Reshaping a minibinder against a DUF4387 protein

The target is a DUF4387 family protein from Micromonosporaceae: MSDIRSDCSTFRTRNAGAFLVSADMVFNTEEAYLKWRDSGVVNAEAIAELLRVDPATVQVIDYPSANAIKVTMPRRTVAGGPDDTDLDSAAQFVPLLSLRLP

The starting design is a 93-residue minibinder: SKQEAKVYLFFIGSDVADELVERFMRRKYGLGSPSEPFTRAQILEQLRLLLKVHKKRDKLIKKFVKEFDVSKYSEEELEKVQEEFILKVLAQQ

Predicted structure:
């Protein structure tokens, strides 16, 4: 059973300004993209629960033209601030790797 | 397609949208310091603007894939196209 990262040609996290972070998932094939999109498991509520953030602040953005999904949410610490130990916010998105197809 | 993924990485993988929306929010609320925190309400507004930009940007990507040969454009030229597009979206706010 493949996980979401293994179905992606790109799984990339980054800061989205000083206060937001995002994960970009570009899928290997249109089939892989449709599989994950249509499964419904990549949704704001599920992601908010996994990442322990307010679901109202999580956005799941679909880019069907590029077989891609983007997740945006608030950063736990201000980017580049004194408590920032994860400049590219990679650790904050690790729980996304727990998503599984039903 | 490989071209669709390449166009995506130029537009979605860059900071242009995030930087412009944050700059717009800071100007709107008079926040001078880049590190000055947004309130929760301002974060929700920032997210709403980003969603609007992203939804319109998918149409731009689709148009680029069909109508332009992206291999003939530098990364800087593609960023300028995206910047002009996003500024027009924000000007309607």
């Amino acid at each position: 059973m493949s996980d979401i990262r293994s179905d992606c040609s790109t799984f990339r996290t980054r800061n989205a300004g000083a206060f937001l972070v995002s994960a970009d998932m570009v899928f290997n094939t249109e089939e892989a993209y449709l599989k994950w999109r249509d499964s419904g498991v990549v949704n704001a509520e599920a992601i908010a629960e996994l990442l322990r953030v307010d679901p109202a602040t999580v956005q799941v953005i679909d880019y069907p033209s590029a077989n891609a999904i983007k997740v945006t949410m608030p950063r736990r610490t201000v980017a580049g601030g004194p408590d920032d130990t994860d400049l590219d916010s990679a650790a904050q998105f690790v729980p996304l790797l727990s998503l599984r197809l039903p | 397609s490989k071209q669709e993924a390449k166009v995506y990485l130029f537009f979605i993988g860059s900071d242009v949208a995030d930087e412009l929306v944050e700059r717009f929010m800071r100007r709107k609320y008079g926040l001078g310091s880049p590190s000055e925190p947004f309130t929760r309400a301002q974060i929700l507004e920032q997210l709403r603007l980003l969603l609007k930009v992203h939804k319109k940007r998918d149409k731009l990507i689709k148009k680029f894939v069909k109508e332009f040969d992206v291999s003939k454009y530098s990364e800087e030229e593609l960023e300028k196209v995206q910047e002009e597009f996003i500024l027009k979206v924000l000007a309607q706010q």

The site is mostly beta strand, edged by loops and a short helix. The binder's first helix lies over target Arg14, Asp24 and Val26 and reaches the loop around Ala18. Its second runs from target Asp54 past Leu20, Gln59 and Tyr63 to Ser65. All structures and effects on binding here are a prediction model's estimates, not measurements. Each step mutates the current lead, the best design so far, and is judged against it.

On the matter of Asp58→Thr, predicted binding suffers. In the binder's second helix, Asp58 hydrogen bonds to target Ser65 and rests against Tyr63 and Pro64. The variant cannot be placed reliably, but uncharged, branched threonine may be a poorer partner for that serine.

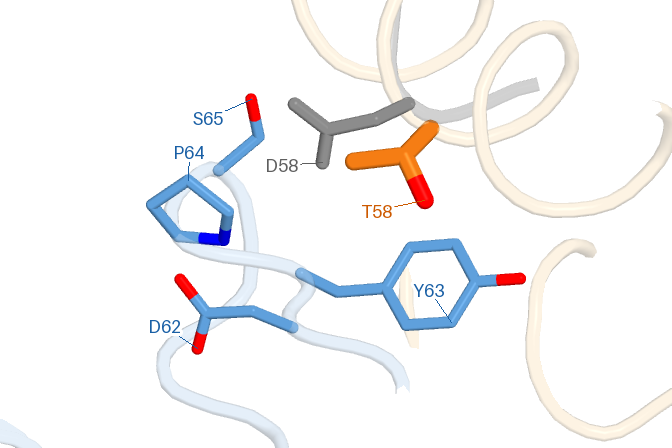
Asp58→Thr overlaid on the earlier pose near target Tyr63, Pro64 and Ser65, with the old side chain gray, the new one orange and target residues blue. In every panel, a dashed line is a polar contact in that particular model; the text counts only contacts that most of the models share.

For the Tyr8→Lys variant, predicted affinity falls. This first-helix tyrosine hydrogen bonds to target Asp24 and covers Val26, Tyr63, Ala66 and Ala68. Lysine could in principle pair with the aspartate, but no convincing complex emerges, suggesting that this largely nonpolar patch prefers a broad ring.

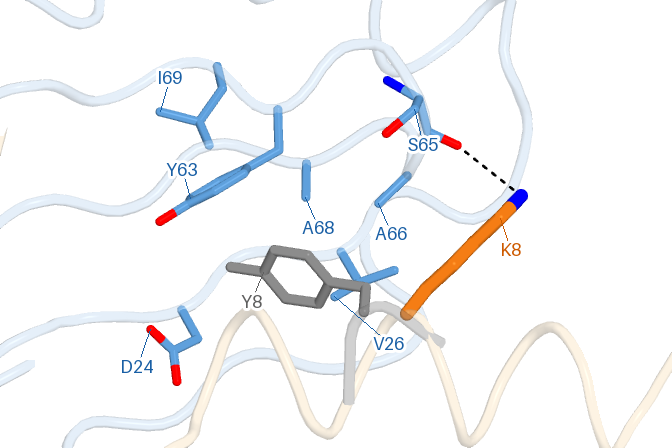
Tyr8→Lys with target Asp24, Val26, Tyr63, Ala66 and Ala68.

With Pro34→Trp, Leu47→Gln and Asp58→Met together, engagement with the target is expected to fade. The binder's loop proline only grazes target Ala18 and Phe19, whereas its Leu47 nestles among target Leu20, Thr57 and Gln59. Making that leucine polar could be costly, as could losing Asp58's hydrogen bond, but the pose is uncertain and the effects cannot be separated.

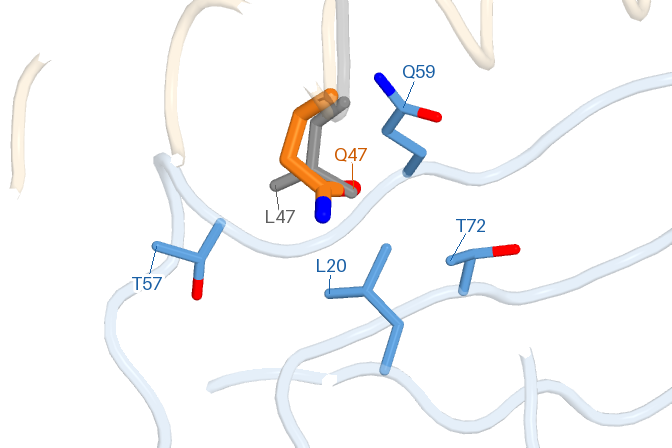
Leu47→Gln overlaid on the earlier pose, with target Leu20, Thr57, Gln59 and Thr72.

Arg40→Asn is, by the prediction, probably a worse binder. Arg40, on the second helix, forms a salt bridge with target Asp54. Asparagine has neither the charge nor the reach, which may be why the variant finds no settled position.

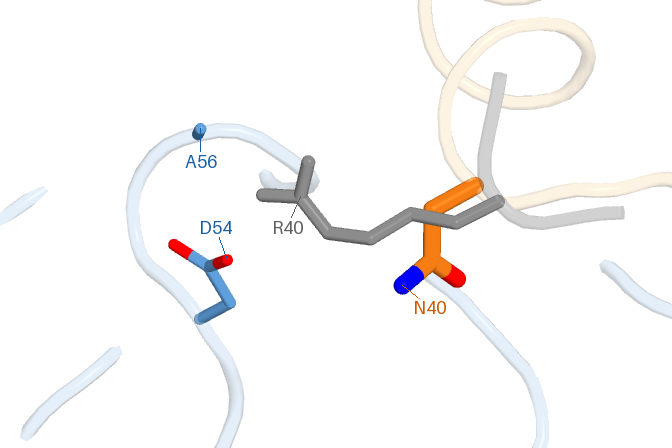
Arg40→Asn near target Asp54 and Ala56.

Here Asp18→Trp lowers predicted binding. The first-helix aspartate pairs with target Arg14 and sits against Ala16. Tryptophan removes the charge and adds much bulk beside a target loop, and either could explain the lack of a dependable pose.

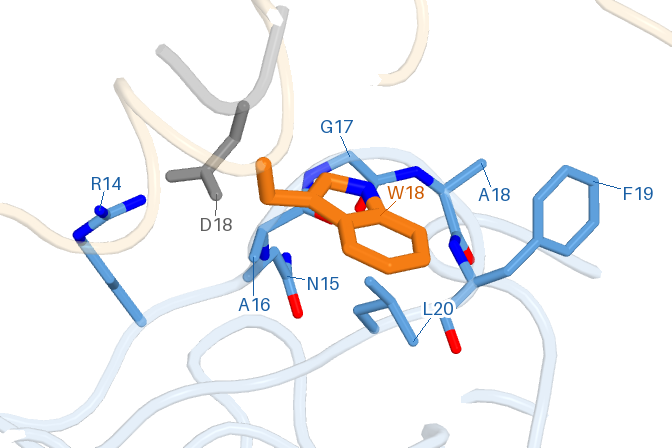
Asp18→Trp overlaid on the earlier pose, beside target Arg14, Ala16 and Gly17.

In terms of modelled binding, combining Asp18→Phe, Leu44→Arg and Leu50→Arg is a step backward. Binder Asp18 again gives way to a ring. On the second helix, Leu44 leans on target Ala56 and Thr57, while Leu50 just brushes Leu20 and Gln59. Two arginines make that greasy face charged, though without a trustworthy complex no single mutation can be blamed.

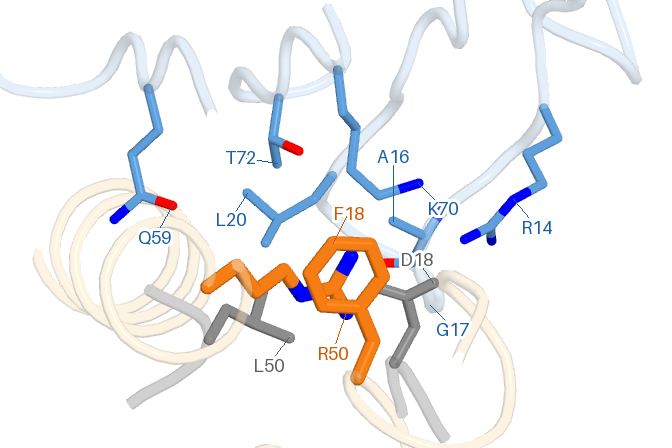
Asp18→Phe and Leu50→Arg overlaid on the earlier pose, with target Arg14, Ala16, Leu20 and Gln59.

With Leu44→Asn alone, predicted binding suffers. The model cannot dock this variant with confidence. Asparagine is shorter and more polar than leucine, so it presumably makes a poor cover for the methyl groups of target Ala56 and Thr57.

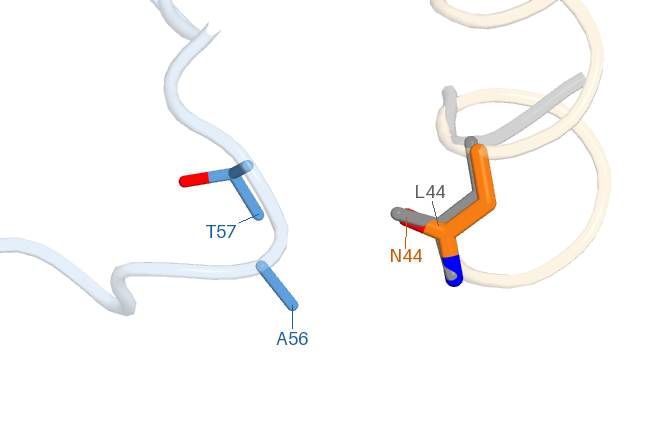
Leu44→Asn beside target Ala56 and Thr57.

For the variant carrying Tyr8→Ala, Glu22→Arg and Lys62→Arg, computed affinity drops. Alanine strips away the binder's ring over target Val26 and Tyr63. First-helix Glu22, which hydrogen bonds to the backbone of target Ala18, has its charge reversed. The swap at binder Lys62, against target Ser65, looks milder, but the pose is too doubtful to tell.

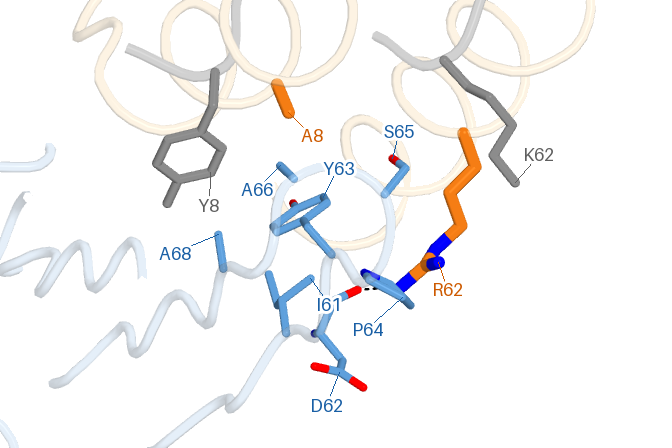
Tyr8→Ala and Lys62→Arg near target Tyr63, Ser65, Ala66 and Ala68.

The Phe68→Tyr variant's engagement with the target is predicted to intensify, and it becomes the current lead. Neither ring at this binder loop position makes lasting contact with the target, so the contacts do not explain the gain. The added hydroxyl might act through the binder's own fold.

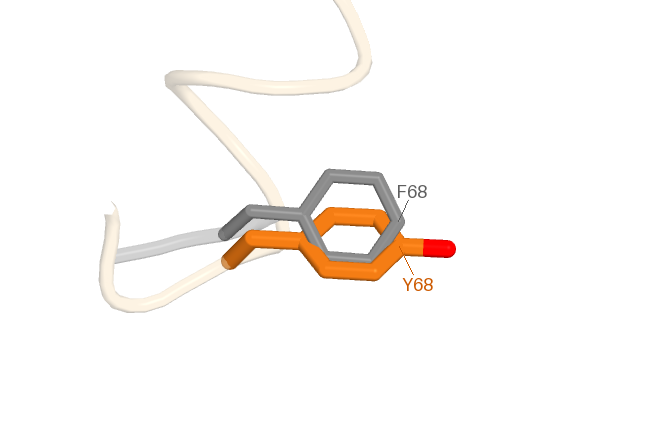
Phe68→Tyr, with no target residue close enough to draw.

Glu22→Phe gives what the model considers a much worse binder, with no clear pose. The glutamate lies against target Gly17 and hydrogen bonds to the Ala18 backbone. A phenyl ring cannot make that bond, and the exposed loop backbone probably needs a polar partner.

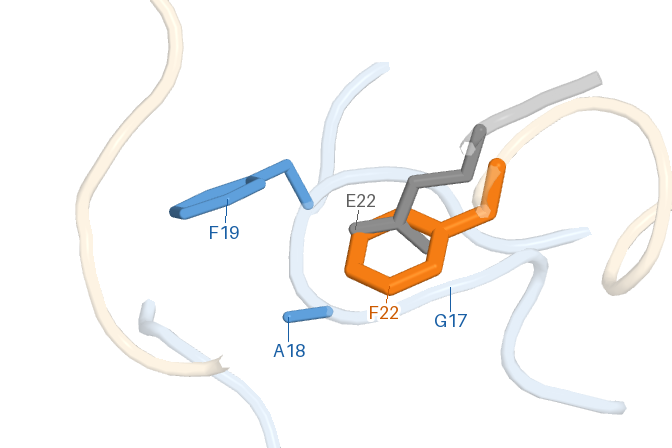
Glu22→Phe beside target Gly17, Ala18 and Phe19.

Here Ile43→Ala sharply lowers predicted binding. This second-helix isoleucine only skims target Leu20 and Pro74, which hardly accounts for losing a reliable pose. Its bulk may also brace the binder's neighboring side chains.

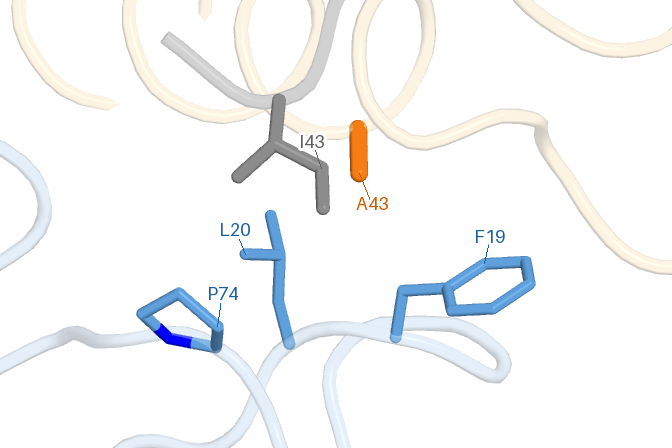
Ile43→Ala near target Phe19, Leu20 and Pro74.

In terms of predicted binding, Arg57→Lys is an improvement, and it joins Tyr68 in the current lead. The second-helix arginine hydrogen bonds to target Tyr63, whereas lysine simply lies against it. That trade is no obvious reason for a gain. Arginine starts out close to the like charge of target Lys70, and a slimmer side chain may fit there more easily, although it is still positive.

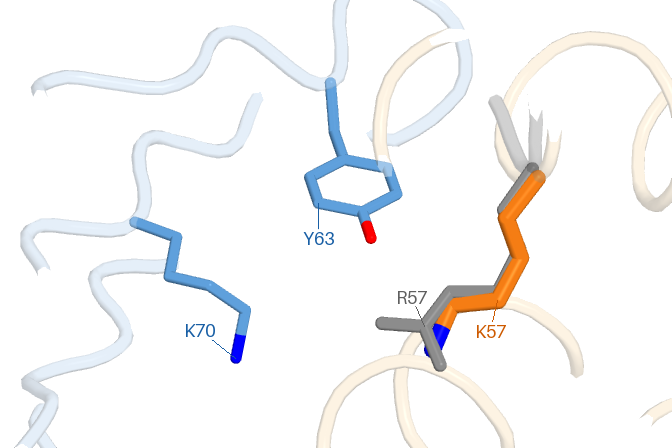
Arg57→Lys with target Tyr63 and Lys70.

As for Ser33→Asp, Leu51→Arg and Gln82→Phe together, predicted binding suffers badly. Of these binder residues, only second-helix Leu51 has a steady contact, against target Gln59 and Ile61. Ser33 is in a loop and Gln82 in the third helix. The leucine is the tempting suspect, but a triple mutant with an unresolved pose cannot establish that.

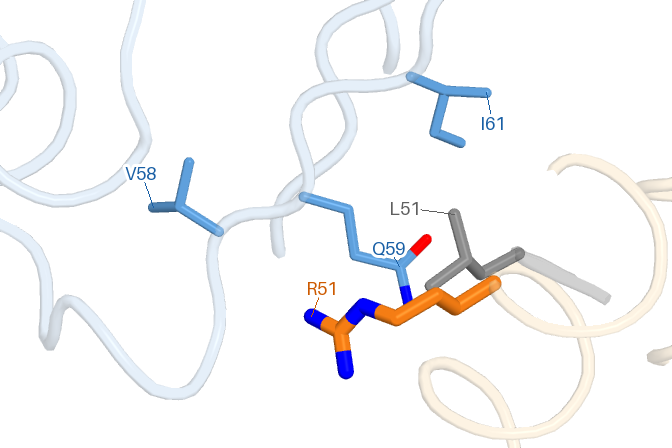
Leu51→Arg near target Val58, Gln59 and Ile61.

For the Arg26→Tyr variant, modelled affinity falls steeply. The first-helix arginine makes only glancing contact with target Phe19, and the variant yields no credible complex. So little contact leaves the size of the loss unexplained.

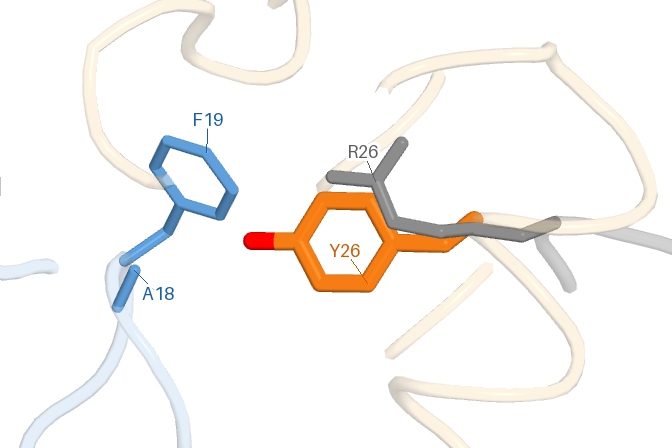
Arg26→Tyr near target Ala18 and Phe19.

With Asp18→Tyr, Glu22→Gln and Glu36→Pro, engagement is expected to fade greatly. The binder gives up its Asp18 salt bridge to target Arg14, neutralizes the partner of the Ala18 backbone, and stiffens a loop that grazes target Phe19. Glutamine can still hydrogen bond, but the uncertain pose cannot show whether it does. Losing three negative charges may matter collectively.

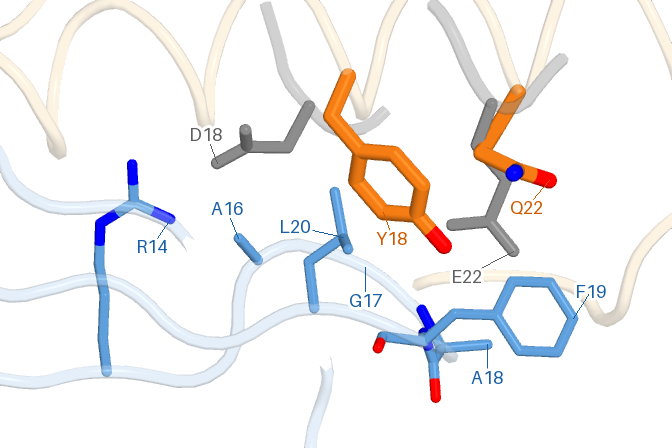
Asp18→Tyr and Glu22→Gln overlaid on the earlier pose, along target Arg14, Ala16, Ala18 and Phe19.

Lys6→Asn, Glu19→Asn and Leu51→Arg together give a predicted far better binder, and all three pass into the current lead. On the first helix, position 6 previously had no steady contact, but Asn6 now hydrogen bonds to the backbone of target Ser65. Binder position 19 has no stable contact before or after. Arg51 keeps the leucine's contact with target Gln59, leaves Ile61 and hydrogen bonds to the Val60 backbone.

The first helix also sits differently. Binder Gln3 bonds to the backbone of target Ala66 and binder Val7 meets target Val26 and Ala66, while binder Tyr8 leaves target Ser65 and Ala66, and binder Ile12 leaves target Asp24. Polar side chains finding exposed backbone is a plausible source of the gain, but no one mutation can claim it. Leu51→Arg was also in a much poorer variant, so its companions evidently matter.

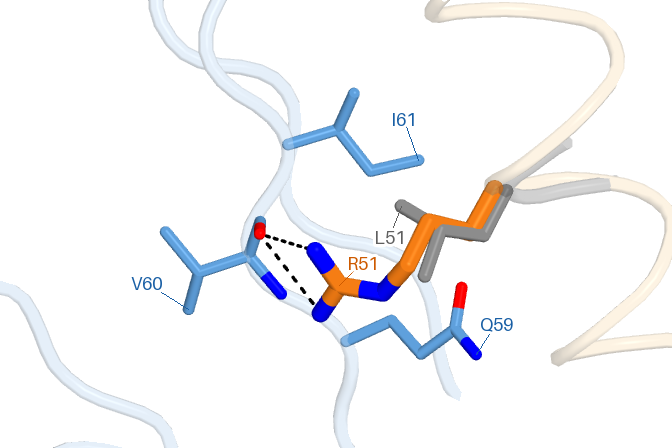
Leu51→Arg with target Gln59, Val60 and Ile61.

Here Leu44→Ile greatly lowers computed binding. The binder's contact moves from target Thr57 to Ala56. Farther away, binder Gln3 and His54 lose hydrogen bonds involving target Ala66 and Tyr63, and binder Phe11 comes off target Asp24. Isoleucine is as greasy as leucine but branches nearer the backbone, so shape seems to count here as well as polarity.

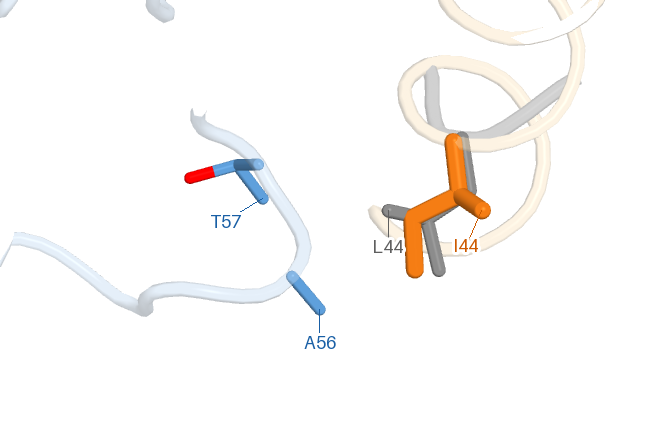
Leu44→Ile beside target Ala56 and Thr57.

In terms of predicted binding, Leu47→Ser with Leu50→Met and Lys62→Val is a long step backward. Binder Leu47 touches target Leu20, Thr57, Gln59 and Thr72, whereas serine retains only Gln59 and loses the backbone hydrogen bond to it. Binder Met50 stays marginal, and Val62 leaves target Pro64 and scarcely reaches Ser65. Binder Glu22, Phe38 and Leu44 lose packing too. The hollow at position 47 is a likely cause, though it is not tested alone.

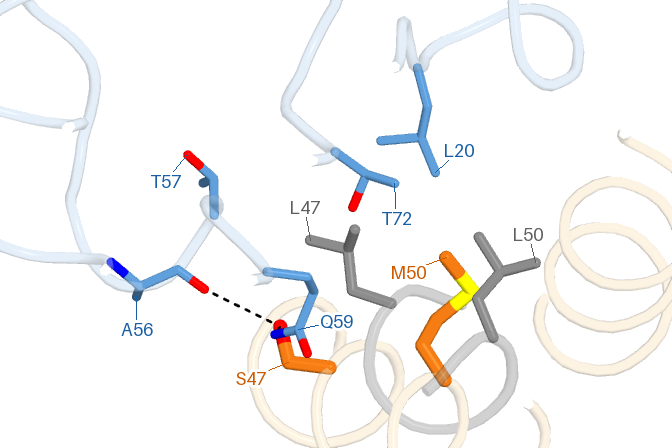
Leu47→Ser and Leu50→Met with target Leu20, Thr57, Gln59 and Thr72.

On the matter of Ser14→Thr, Phe38→Met and Ile61→Phe, expected binding suffers. First-helix Thr14 makes firmer contact with target Lys70 than serine does, loop Met38 still meets target Phe19, and second-helix Phe61 still meets target Ser65. Binder Asp15 gains packing on target Arg14, and binder Asp18 a salt bridge to target Lys70. However, the Gln3 and His54 bonds lost with Leu44→Ile disappear again, and binder Lys62 leaves target Pro64. Those losses may outweigh the additions.

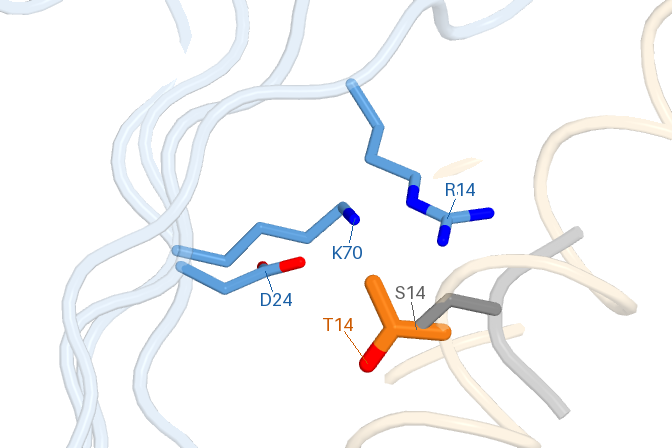
Ser14→Thr with target Arg14, Asp24 and Lys70.

The best design overall carries Lys6→Asn, Glu19→Asn, Leu51→Arg, Arg57→Lys and Phe68→Tyr. It has a confidently modelled interface and is predicted to bind far better than the start. Its sequence is: SKQEANVYLFFIGSDVADNLVERFMRRKYGLGSPSEPFTRAQILEQLRLLRKVHKKKDKLIKKFVKEYDVSKYSEEELEKVQEEFILKVLAQQ

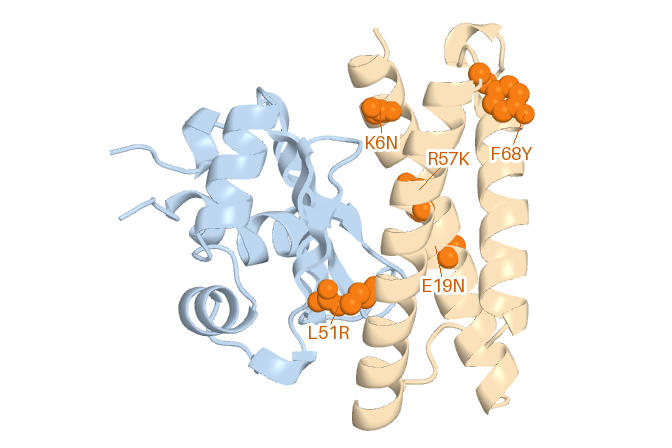
The whole final complex, with the target pale blue, the binder pale orange and side chains that differ from the start as orange spheres.

The predictions favor aromatic cover for the target patch around Val26, Tyr63, Ala66 and Ala68. Binder Tyr8 supplies it at first, but in the final model Phe10 does, flanked by Val7 and Phe11. They also favor a nonpolar ridge of binder Ile43, Leu44 and Leu47 across target Phe19, Leu20 and Thr57, with binder Phe38 alongside. Leucine's shape appears particularly well suited to position 44.

Around these patches, the favored side chains are polar. Binder Arg40 pairs with target Asp54, and binder Asp15 with target Arg14. Binder Gln3, Asn6, Glu22 and Arg51 reach the target backbone at Ala66, Ser65, Ala18 and Val60 respectively, while binder His54 and Asp58 hold target Tyr63 and Ser65. Lysine is preferred to arginine at binder position 57, and tyrosine to phenylalanine at 68, for less clear reasons.

The predictions argue against rings at binder positions 18 and 22, against shrinking the nonpolar ridge or making it polar, and against giving up Arg40 or Asp58. They also caution against treating lightly touching residues such as binder Arg26 as free to change.